# Side-chain swaps in an antibody Fv against Arabidopsis GNAT10

The surface that this antibody Fv covers is a patch of helices, strands and loops on GNAT10, the chloroplastic GCN5-related N-acetyltransferase 10 of Arabidopsis thaliana. Every structure here is a computed prediction, and every outcome is calculated at the modelled interface rather than measured.

Target sequence: CASTESLTSLTQNNAAEIELKYLVSQHGWDVRRLNRDDEDEIRRVSLVQAEAFHIPLALFDDFFFMFFQAEVLSALLYKLKNSPPDRYACLVAEQTSETETLSSSSVVGVVDVTAQTESSVLRYFPGVEEYLYVSGLAVSKSQRRKKMASTLLKACDVLCYLWGFKLLALRAYEDDAAARNLYSNAGYSVVETDPLWTSTWIGRKRRVLMSKRFS

Starting Fv: VH: EVQLVESGGGLVQPGGSLRLSCAASGFTFDDYYIHWVRQAPGKGLEWVAYIDSSGSYTYYADSVKGRFTISADTSKNTAYLQMNSLRAEDTAVYYCAREWELPDAFDIWGQGTLVTVSS VL: DIQMTQSPSSLSASVGDRVTITCRASQSISSYLAWYQQKPGKAPKLLIYAASSLQSGVPSRFSGSRSGTDFTLTISSLQPEDFATYYCQQYYDTPYTFGQGTKVEIK

In silico complex, binder last:
Amino acid sequence: CASTESLTSLTQNNAAEIELKYLVSQHGWDVRRLNRDDEDEIRRVSLVQAEAFHIPLALFDDFFFMFFQAEVLSALLYKLKNSPPDRYACLVAEQTSETETLSSSSVVGVVDVTAQTESSVLRYFPGVEEYLYVSGLAVSKSQRRKKMASTLLKACDVLCYLWGFKLLALRAYEDDAAARNLYSNAGYSVVETDPLWTSTWIGRKRRVLMSKRFS
Amino acid sequence: EVQLVESGGGLVQPGGSLRLSCAASGFTFDDYYIHWVRQAPGKGLEWVAYIDSSGSYTYYADSVKGRFTISADTSKNTAYLQMNSLRAEDTAVYYCAREWELPDAFDIWGQGTLVTVSS
Amino acid sequence: DIQMTQSPSSLSASVGDRVTITCRASQSISSYLAWYQQKPGKAPKLLIYAASSLQSGVPSRFSGSRSGTDFTLTISSLQPEDFATYYCQQYYDTPYTFGQGTKVEIK
């Protein structure tokens, strides 16, 4: 497995290591933690996130996009400033360099991973006291290759192992079959819940909880 | 610590407006729905409205539809209730509460903010 | 709208008593029923969700049950800190609706 050398290098350097290594290098993608001291990288990450989640408007869209990107950047900075380094990571994907030069300006995919103890999740997992939550999975608009997103998800598995967690969790919109298939192929399963009454859901966009357990 | 904190309540004349805030901390705002529930003095609880964290989906009780507007600012982990054309029957303590999966119970509530509508 | 009829409206009991509060829904709501505790001047606190599931951090003396459209909150041994008003709430269909409340007073 291509992820073994990245995991081995990180393990040998211990979790407190100053130098960040690639967590996963597969399918032409390198995944690592966002460098919180690199302002250009942080802005690039906010752009990738903003492009993925922006809802275009018919008029003045460029103005509203700039405003939206500033808000995404602010949220990212808040998380980086206020989260312990072993309970939050922003993972970034970049294309593997053929020249053996590490380029920090080529970030094209991101995902957030946060340690949580929310009862809304834990009530489905007796004996589990905390889990890692995967959110904000975003791929640059210029990239459509499915394996970047799956490589980001595999890096979440590596963090889960390194931080000693046994459960990964995420939410996907119920009507987003492509996202649900992506997560299922990455080993996530829908968490079974009671059937819901359809009249409650008219006009509401519902998410489903998905999880991945490790033994 | 997971918490919700309401603010913006006060005294207002009938026909006036107020904007309430519900600030979230200690959890990922993006994954929850935020509800407003009110309680008139000495009375029971009444559901008012909800919004998903993206601001895309809103729903209102008939008693406030057309007068109240709920919105969210994910960058500040804050939801808002804009209350216009206030009436005496809108006098209440306004709570915000969270719901993760629809439908679900409200596991975290704020402490409430008092709105008094009086001449 | 789904109406929730809660009884009694108030009761007095001594520390150590078993207390039972009932709530009836005007139609089937499956198990989408919650129980909240509210102390004077405070926000409601979730006790029971899904009719019978105990919320994390809530003492085991609280329990919930369902029989058809009838729901019951039981406090097996009343403690001084249980002096409060209790509300049931259906979350089966919007608008979500609450019972009128039961005030529990300690003798």
């Amino acid at each position: 497995c291509a992820s073994t050398e990245s995991l081995t290098s990180l393990t040998q350097n211990n979790a407190a290591e100053i130098e960040l290594k690639y967590l996963v290098s597969q399918h032409g993608w390198d995944v690592r933690r966002l460098n919180r001291d690199d302002e250009d990288e942080i802005r690039r990450v906010s752009l990738v996130q903003a492009e993925a989640f922006h809802i275009p408007l018919a008029l003045f869209d460029d103005f509203f996009f700039m405003f939206f990107q500033a808000e995404v950047l602010s949220a990212l900075l808040y998380k980086l400033k206020n989260s312990p380094p072993d309970r939050y990571a922003c993972l970034v994907a970049e294309q593997t360099s053929e020249t053996e030069t590490l380029s920090s300006s080529s970030v094209v995919g991101v995902v957030d991973v946060t340690a949580q103890t929310e009862s809304s999740v834990l009530r489905y997992f007796p004996g589990v006291e905390e889990y890692l939550y995967v959110s904000g999975l975003a791929v640059s608009k210029s990239q459509r290759r499915k394996k970047m997103a799956s490589t980001l998800l595999k890096a979440c598995d590596v963090l889960c192992y390194l931080w000693g967690f046994k459960l990964l969790a995420l939410r996907a919109y119920e009507d987003d079959a492509a996202a649900r298939n992506l997560y299922s192929n990455a080993g996530y399963s829908v968490v079974e819940t009671d059937p819901l009454w359809t009249s409650t859901w008219i006009g509401r966009k519902r998410r489903v909880l998905m999880s991945k357990r490790f033994s | 610590e997971v918490q919700l904190v309401e603010s913006g309540g006060g005294l207002v004349q009938p026909g006036g407006s107020l904007r309430l805030s519900c600030a979230a901390s200690g959890f990922t705002f993006d994954d929850y729905y935020i509800h407003w529930v009110r309680q008139a003095p000495g009375k029971g609880l009444e559901w008012v409205a909800y919004i998903d964290s993206s601001g895309s989906y809103t729903y209102y009780a008939d008693s406030v539809k057309g007068r109240f507007t709920i919105s969210a600012d994910t960058s500040k982990n804050t939801a808002y209730l804009q209350m216009n054309s206030l009436r005496a029957e809108d006098t209440a303590v306004y709570y915000c509460a969270r719901e993760w999966e629809l439908p679900d119970a409200f596991d975290i509530w704020g402490q409430g903010t008092l709105v008094t509508v009086s001449s | 709208d789904i109406q929730m009829t809660q009884s009694p409206s108030s009761l007095s009991a001594s520390v150590g008593d078993r207390v039972t509060i009932t709530c009836r829904a005007s139609q089937s709501i499956s198990s989408y029923l919650a129980w909240y505790q509210q102390k004077p001047g405070k926000a409601p606190k979730l006790l029971i969700y899904a009719a019978s599931s105990l919320q994390s951090g809530v003492p085991s003396r609280f329990s919930g049950s369902r029989s058809g459209t009838d729901f019951t909150l039981t406090i097996s041994s009343l403690q001084p800190e249980d002096f409060a008003t209790y509300y049931c709430q259906q979350y089966y269909d919007t608008p979500y609706t609450f019972g009128q409340g039961t005030k529990v007073e300690i003798k």

Numbering runs sequentially along each chain and follows no antibody scheme. Each design is made from, and compared with, the best one so far, called the reference. The first reference is the starting Fv, which the prediction cannot place reliably on the target.

## Heavy-chain Asp30Ser and Asp52Ser

With heavy-chain Asp30Ser in CDR-H1 and Asp52Ser in CDR-H2, the calculation rates the design as poorly as the reference. Removing these carboxylates leaves the placement uncertain, so there are no trustworthy contacts to compare. Neither swap is kept.

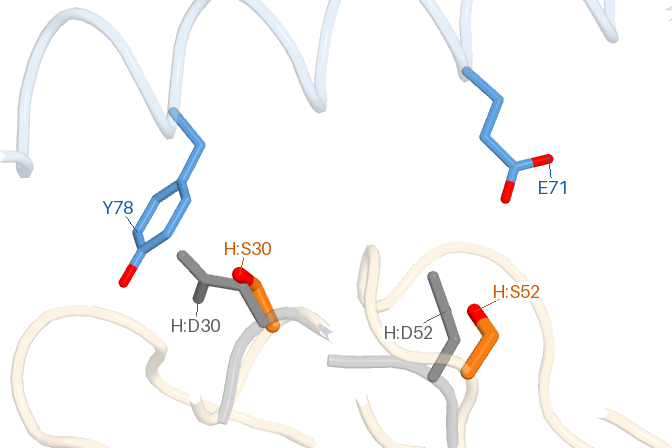
Heavy-chain Asp30Ser and Asp52Ser, with the old binder overlaid on the new pose, old side chains in gray, new ones in orange, and target Glu71 and Tyr78 in blue. The close-ups each come from a single predicted structure, whose polar contacts are dashed; a bond that most other predictions lack is treated as absent in the text.

## Heavy-chain Asp30Ser and Asp52Ser, light-chain Asp93Ser

Combining heavy-chain Asp30Ser and Asp52Ser with light-chain Asp93Ser in CDR-L3 leaves the prediction just as poor. The Fv sheds more negative charge but still has no settled orientation, and the reference stays.

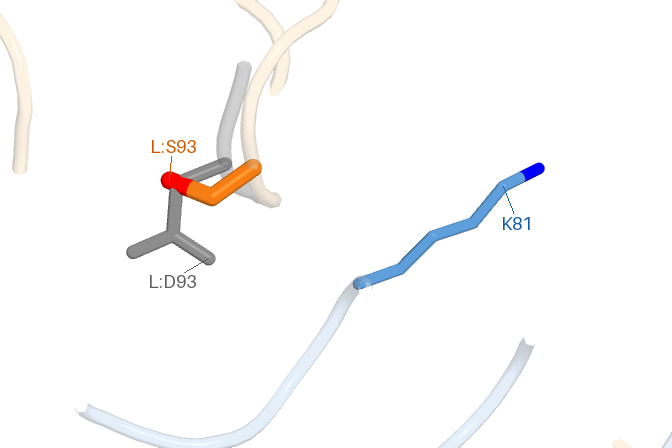
Light-chain Asp93Ser and target Lys81, with the old binder overlaid on the new pose.

## Heavy-chain Ser54Asp and Glu101Asp, light-chain Tyr92Trp

The design with heavy-chain Ser54Asp and Glu101Asp and light-chain Tyr92Trp is predicted to bind far better, and it now has a defined pose. In CDR-L3, light-chain Trp92 lies against target Lys154, Asp157, Val158 and Tyr161, while its backbone hydrogen-bonds to target Gln26 and Lys154. In CDR-H3, the backbone of heavy-chain Asp101 hydrogen-bonds to target Lys147. Heavy-chain Asp54, in CDR-H2, has no lasting partner.

A broad indole plausibly suits that helical face, but no swap can take the credit alone. All three pass into the new reference.

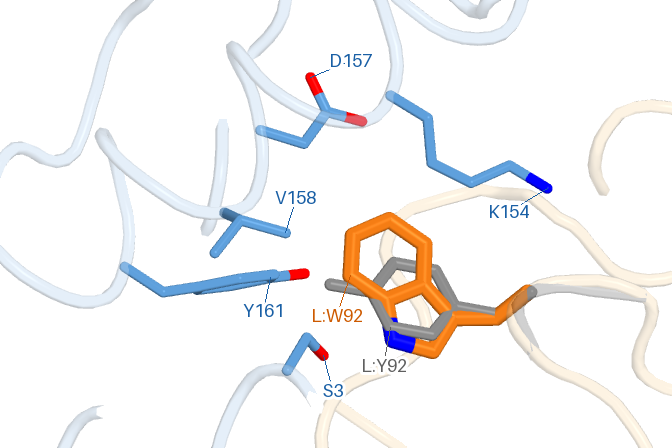
Light-chain Tyr92Trp and target Ser3, Lys154, Asp157, Val158 and Tyr161, with the old binder overlaid on the new pose.

## Heavy-chain Asp30Ser and Ser56Gly

Heavy-chain Asp30Ser with Ser56Gly is strongly disfavored by the calculation, and the pose becomes unreliable again. In the reference, heavy-chain Asp30 makes no consistent contact and Ser56 only grazes target Glu98, so the contacts do not explain the loss. Glycine might loosen CDR-H2, but it is not tested alone. Both swaps are dropped.

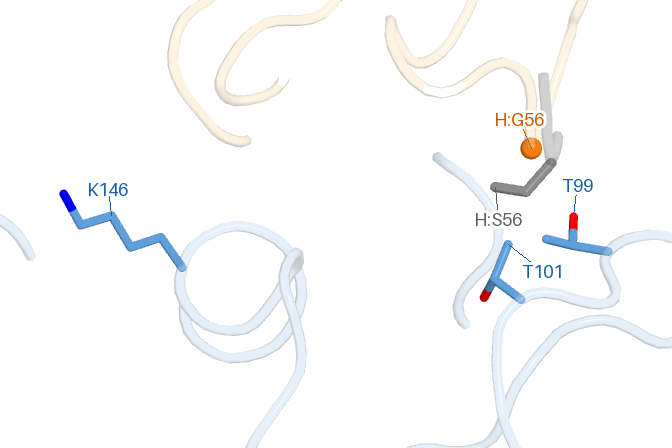
Heavy-chain Ser56Gly with target Thr99, Thr101 and Lys146.

## Heavy-chain Tyr50Asn

With heavy-chain Tyr50Asn in CDR-H2, the modelled interface deteriorates sharply. The tyrosine rests against target His27 and hydrogen-bonds to its backbone, whereas the asparagine design cannot be placed with confidence. A short amide probably lacks the reach and flat surface to replace the ring, and the tyrosine stays.

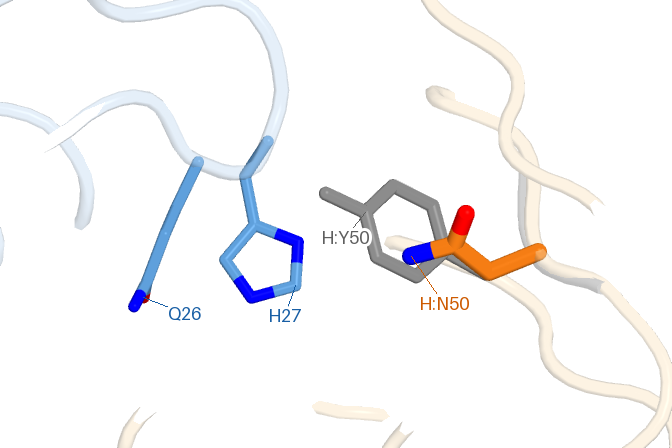
Heavy-chain Tyr50Asn with target Gln26 and His27.

## Heavy-chain Asp104Glu, light-chain Tyr91Ser

With heavy-chain Asp104Glu in CDR-H3 and light-chain Tyr91Ser in CDR-L3, the modelled interface improves. Heavy-chain Asp104 forms a salt bridge with target Lys147, and the glutamate, a methylene longer, reaches Lys154 as well. Light-chain residue 91 hydrogen-bonds to target Lys154 through its backbone with either side chain. Nearby, heavy-chain Asp101 and Leu102 gain contact with target Ser150, although the leucine leaves target Asn181.

The added charge pairing is a likely explanation, though the smaller serine may contribute. This design becomes the reference.

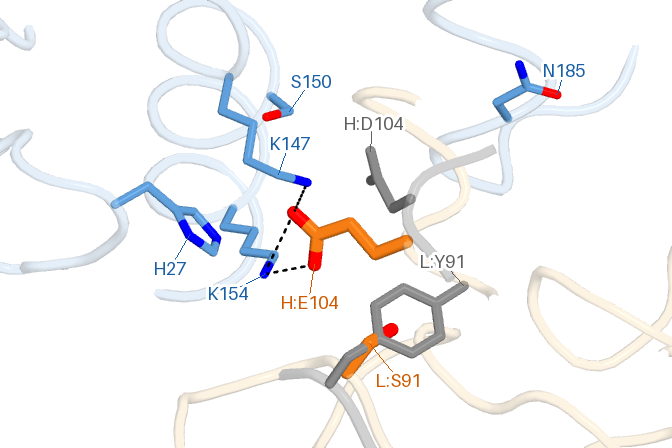
Heavy-chain Asp104Glu and light-chain Tyr91Ser with target His27, Lys147, Ser150, Lys154 and Asn185.

## Heavy-chain Tyr57Asn

Heavy-chain Tyr57Asn in CDR-H2 is expected to give a weaker binder. The tyrosine covers target His27 and Gly28, while the asparagine holds on to nothing. Heavy-chain Tyr33 also shifts from target Lys146 to Arg145, which gains a salt bridge with heavy-chain Asp30. These new contacts apparently do not repay the lost aromatic packing, and the reference stands.

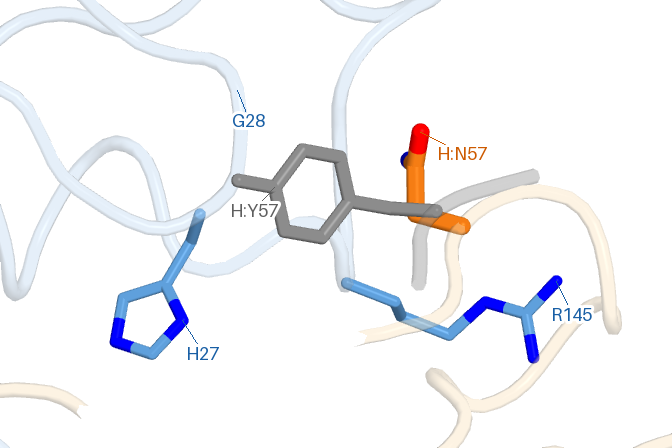
Heavy-chain Tyr57Asn with target His27, Gly28 and Arg145.

## Heavy-chain Tyr59Asn

The design carrying heavy-chain Tyr59Asn is predicted to bind worse. Neither side chain at this CDR-H2 position consistently touches the target, so the effect is presumably indirect. Heavy-chain Glu104 loses its salt bridge to target Lys147, and light-chain Ser28 and Ser30 lose contact with target Tyr161. The ring may support neighbouring loops, and it is retained.

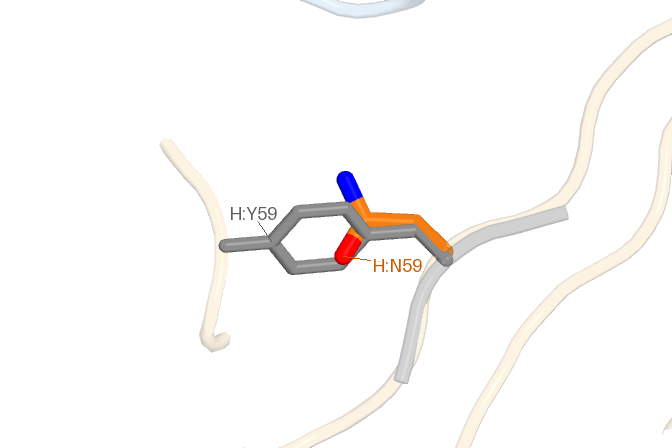
Heavy-chain Tyr59Asn, with no target residue near enough to draw.

## Heavy-chain Asp54Ser and Tyr59Asn

Pairing heavy-chain Asp54Ser with Tyr59Asn is also disfavored by the calculation. Neither position engages the target steadily, before or after. Among several shifts elsewhere, heavy-chain Asp101 loses its hydrogen bond to target Ser150. The serine evidently does not rescue the loss of the tyrosine, so neither swap is kept.

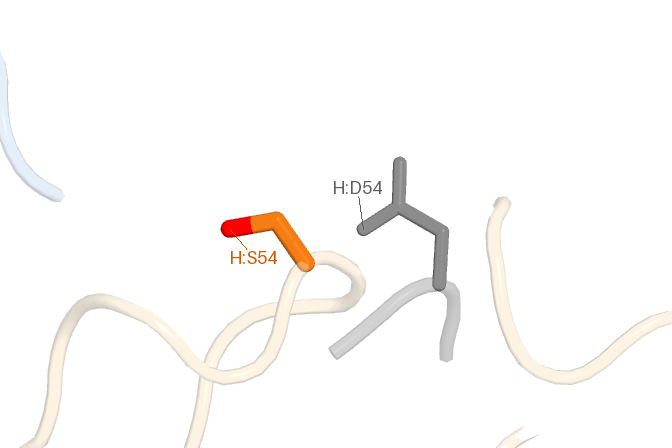
Heavy-chain Asp54Ser, with no target residue near enough to draw.

## Heavy-chain Asp52Ser

With heavy-chain Asp52Ser alone, the modelled interface deteriorates. The aspartate only brushes target Lys146, and the serine has no stable contact. Heavy-chain Tyr33 also loses its hold on that lysine, and heavy-chain Tyr50 its hydrogen bond to target His27. The negative charge may help position the Fv beside this basic loop, and the aspartate stays.

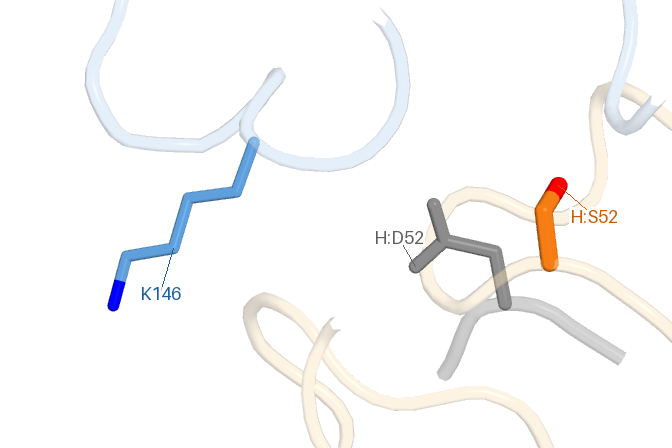
Heavy-chain Asp52Ser with target Lys146.

## Light-chain Asp93Ser

Light-chain Asp93Ser alone is slightly favored by the calculation. The aspartate hydrogen-bonds to target Gln26, which the serine scarcely reaches, so the contacts do not explain the gain. The same swap showed no benefit earlier, alongside others in an Fv without a settled pose. This time it enters the reference.

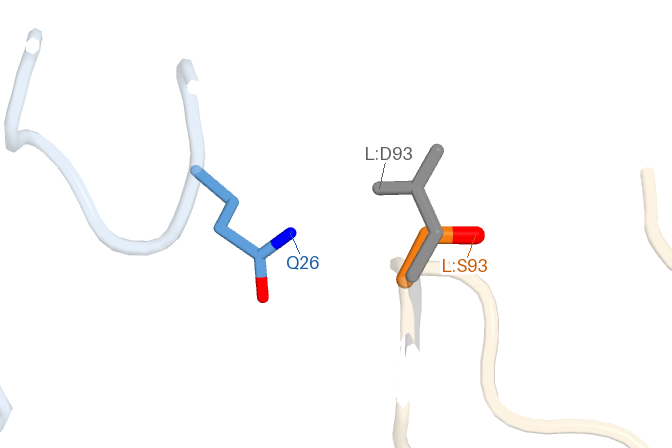
Light-chain Asp93Ser with target Gln26.

## Heavy-chain Glu104Tyr

Heavy-chain Glu104Tyr is expected to make a far weaker binder. The tyrosine lies against target His27 and Lys154 and hydrogen-bonds to Ser150, but gives up the salt bridges to Lys147 and Lys154. Heavy-chain Tyr33 and Asp52 also let go of target Lys146. Between these lysines, charge seems to matter more than added packing, and the glutamate is retained.

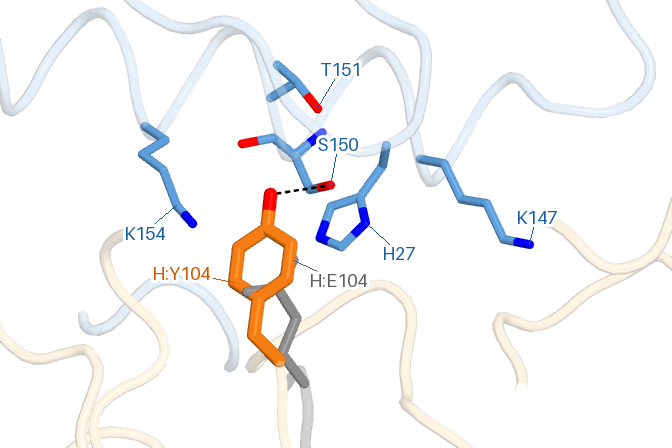
Heavy-chain Glu104Tyr with target His27, Lys147, Ser150, Thr151 and Lys154.

## Heavy-chain Asp30Ser and Asp54Ser

With heavy-chain Asp30Ser and Asp54Ser, the design is predicted to bind slightly worse. Target Lys146 loses a hydrogen bond to the backbone of heavy-chain residue 30 and its salt bridge with heavy-chain Asp52. Heavy-chain residue 54 has no steady partner either way. Less negative charge near the basic loop could account for the small cost, and the reference is unchanged.

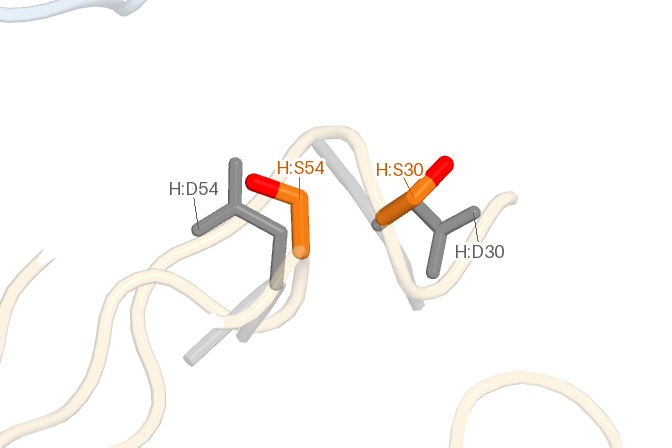
Heavy-chain Asp30Ser and Asp54Ser, with no target residue near enough to draw.

## Heavy-chain Asp101Gln

Heavy-chain Asp101Gln leaves predicted binding about the same. Like the aspartate, the glutamine rests on target Lys147 and hydrogen-bonds to it through its own backbone. Its side chain trades hydrogen bonds with target Ser150 and the Lys147 backbone for the Arg144 backbone, while heavy-chain Glu104 picks up Ser150. Charge therefore seems dispensable here, but the swap offers no gain and is not kept.

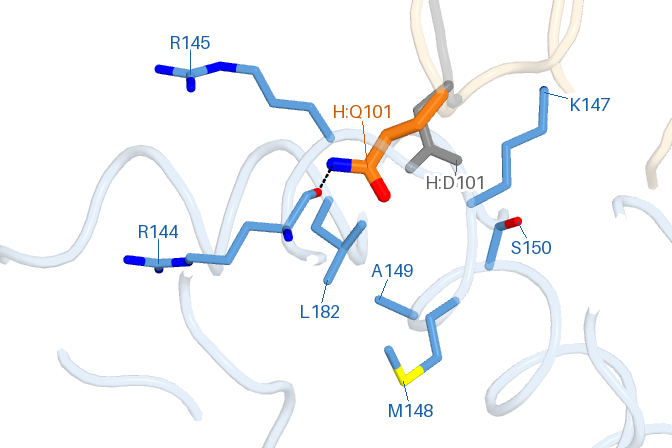
Heavy-chain Asp101Gln with target Arg144, Arg145, Lys147, Met148, Ala149, Ser150 and Leu182.

## The resulting Fv and its target

The best design overall carries heavy-chain Ser54Asp, Glu101Asp and Asp104Glu with light-chain Tyr91Ser, Tyr92Trp and Asp93Ser. Its interface is modelled with confidence, and it is predicted to bind far better than the starting Fv.

Final Fv: VH: EVQLVESGGGLVQPGGSLRLSCAASGFTFDDYYIHWVRQAPGKGLEWVAYIDSDGSYTYYADSVKGRFTISADTSKNTAYLQMNSLRAEDTAVYYCAREWDLPEAFDIWGQGTLVTVSS VL: DIQMTQSPSSLSASVGDRVTITCRASQSISSYLAWYQQKPGKAPKLLIYAASSLQSGVPSRFSGSRSGTDFTLTISSLQPEDFATYYCQQSWSTPYTFGQGTKVEIK

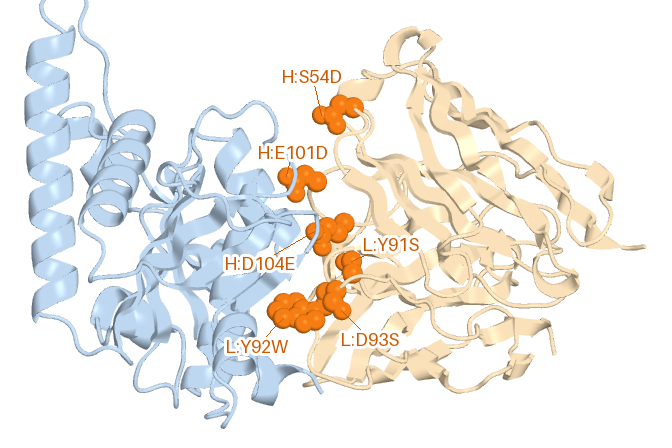
The whole final complex, with the target in pale blue, the binder in pale orange and the side chains that differ from the start as orange spheres.

The predictions favor carboxylates facing the target's lysines. Heavy-chain Glu104 spans target Lys147 and Lys154, heavy-chain Asp52 pairs with Lys146, and heavy-chain Glu99, never varied, pairs with Lys147. Heavy-chain position 101 accepts either aspartate or glutamine.

Around these charges, the calculation favors aromatic rings: heavy-chain Tyr50 and Tyr57 on target His27, and probably light-chain Trp92 on the helix bearing target Val158. Heavy-chain Tyr33 and Leu102 add packing on the basic loop and around target Leu182, respectively, though neither is tested. Serine suffices at light-chain positions 91 and 93.

The predictions argue against replacing heavy-chain Glu104 with tyrosine, Asp52 with serine, or Tyr50, Tyr57 or Tyr59 with asparagine, and they suggest caution with glycine at heavy-chain position 56. As heavy-chain Tyr59 illustrates, a side chain can matter to the modelled interface without steadily touching the target.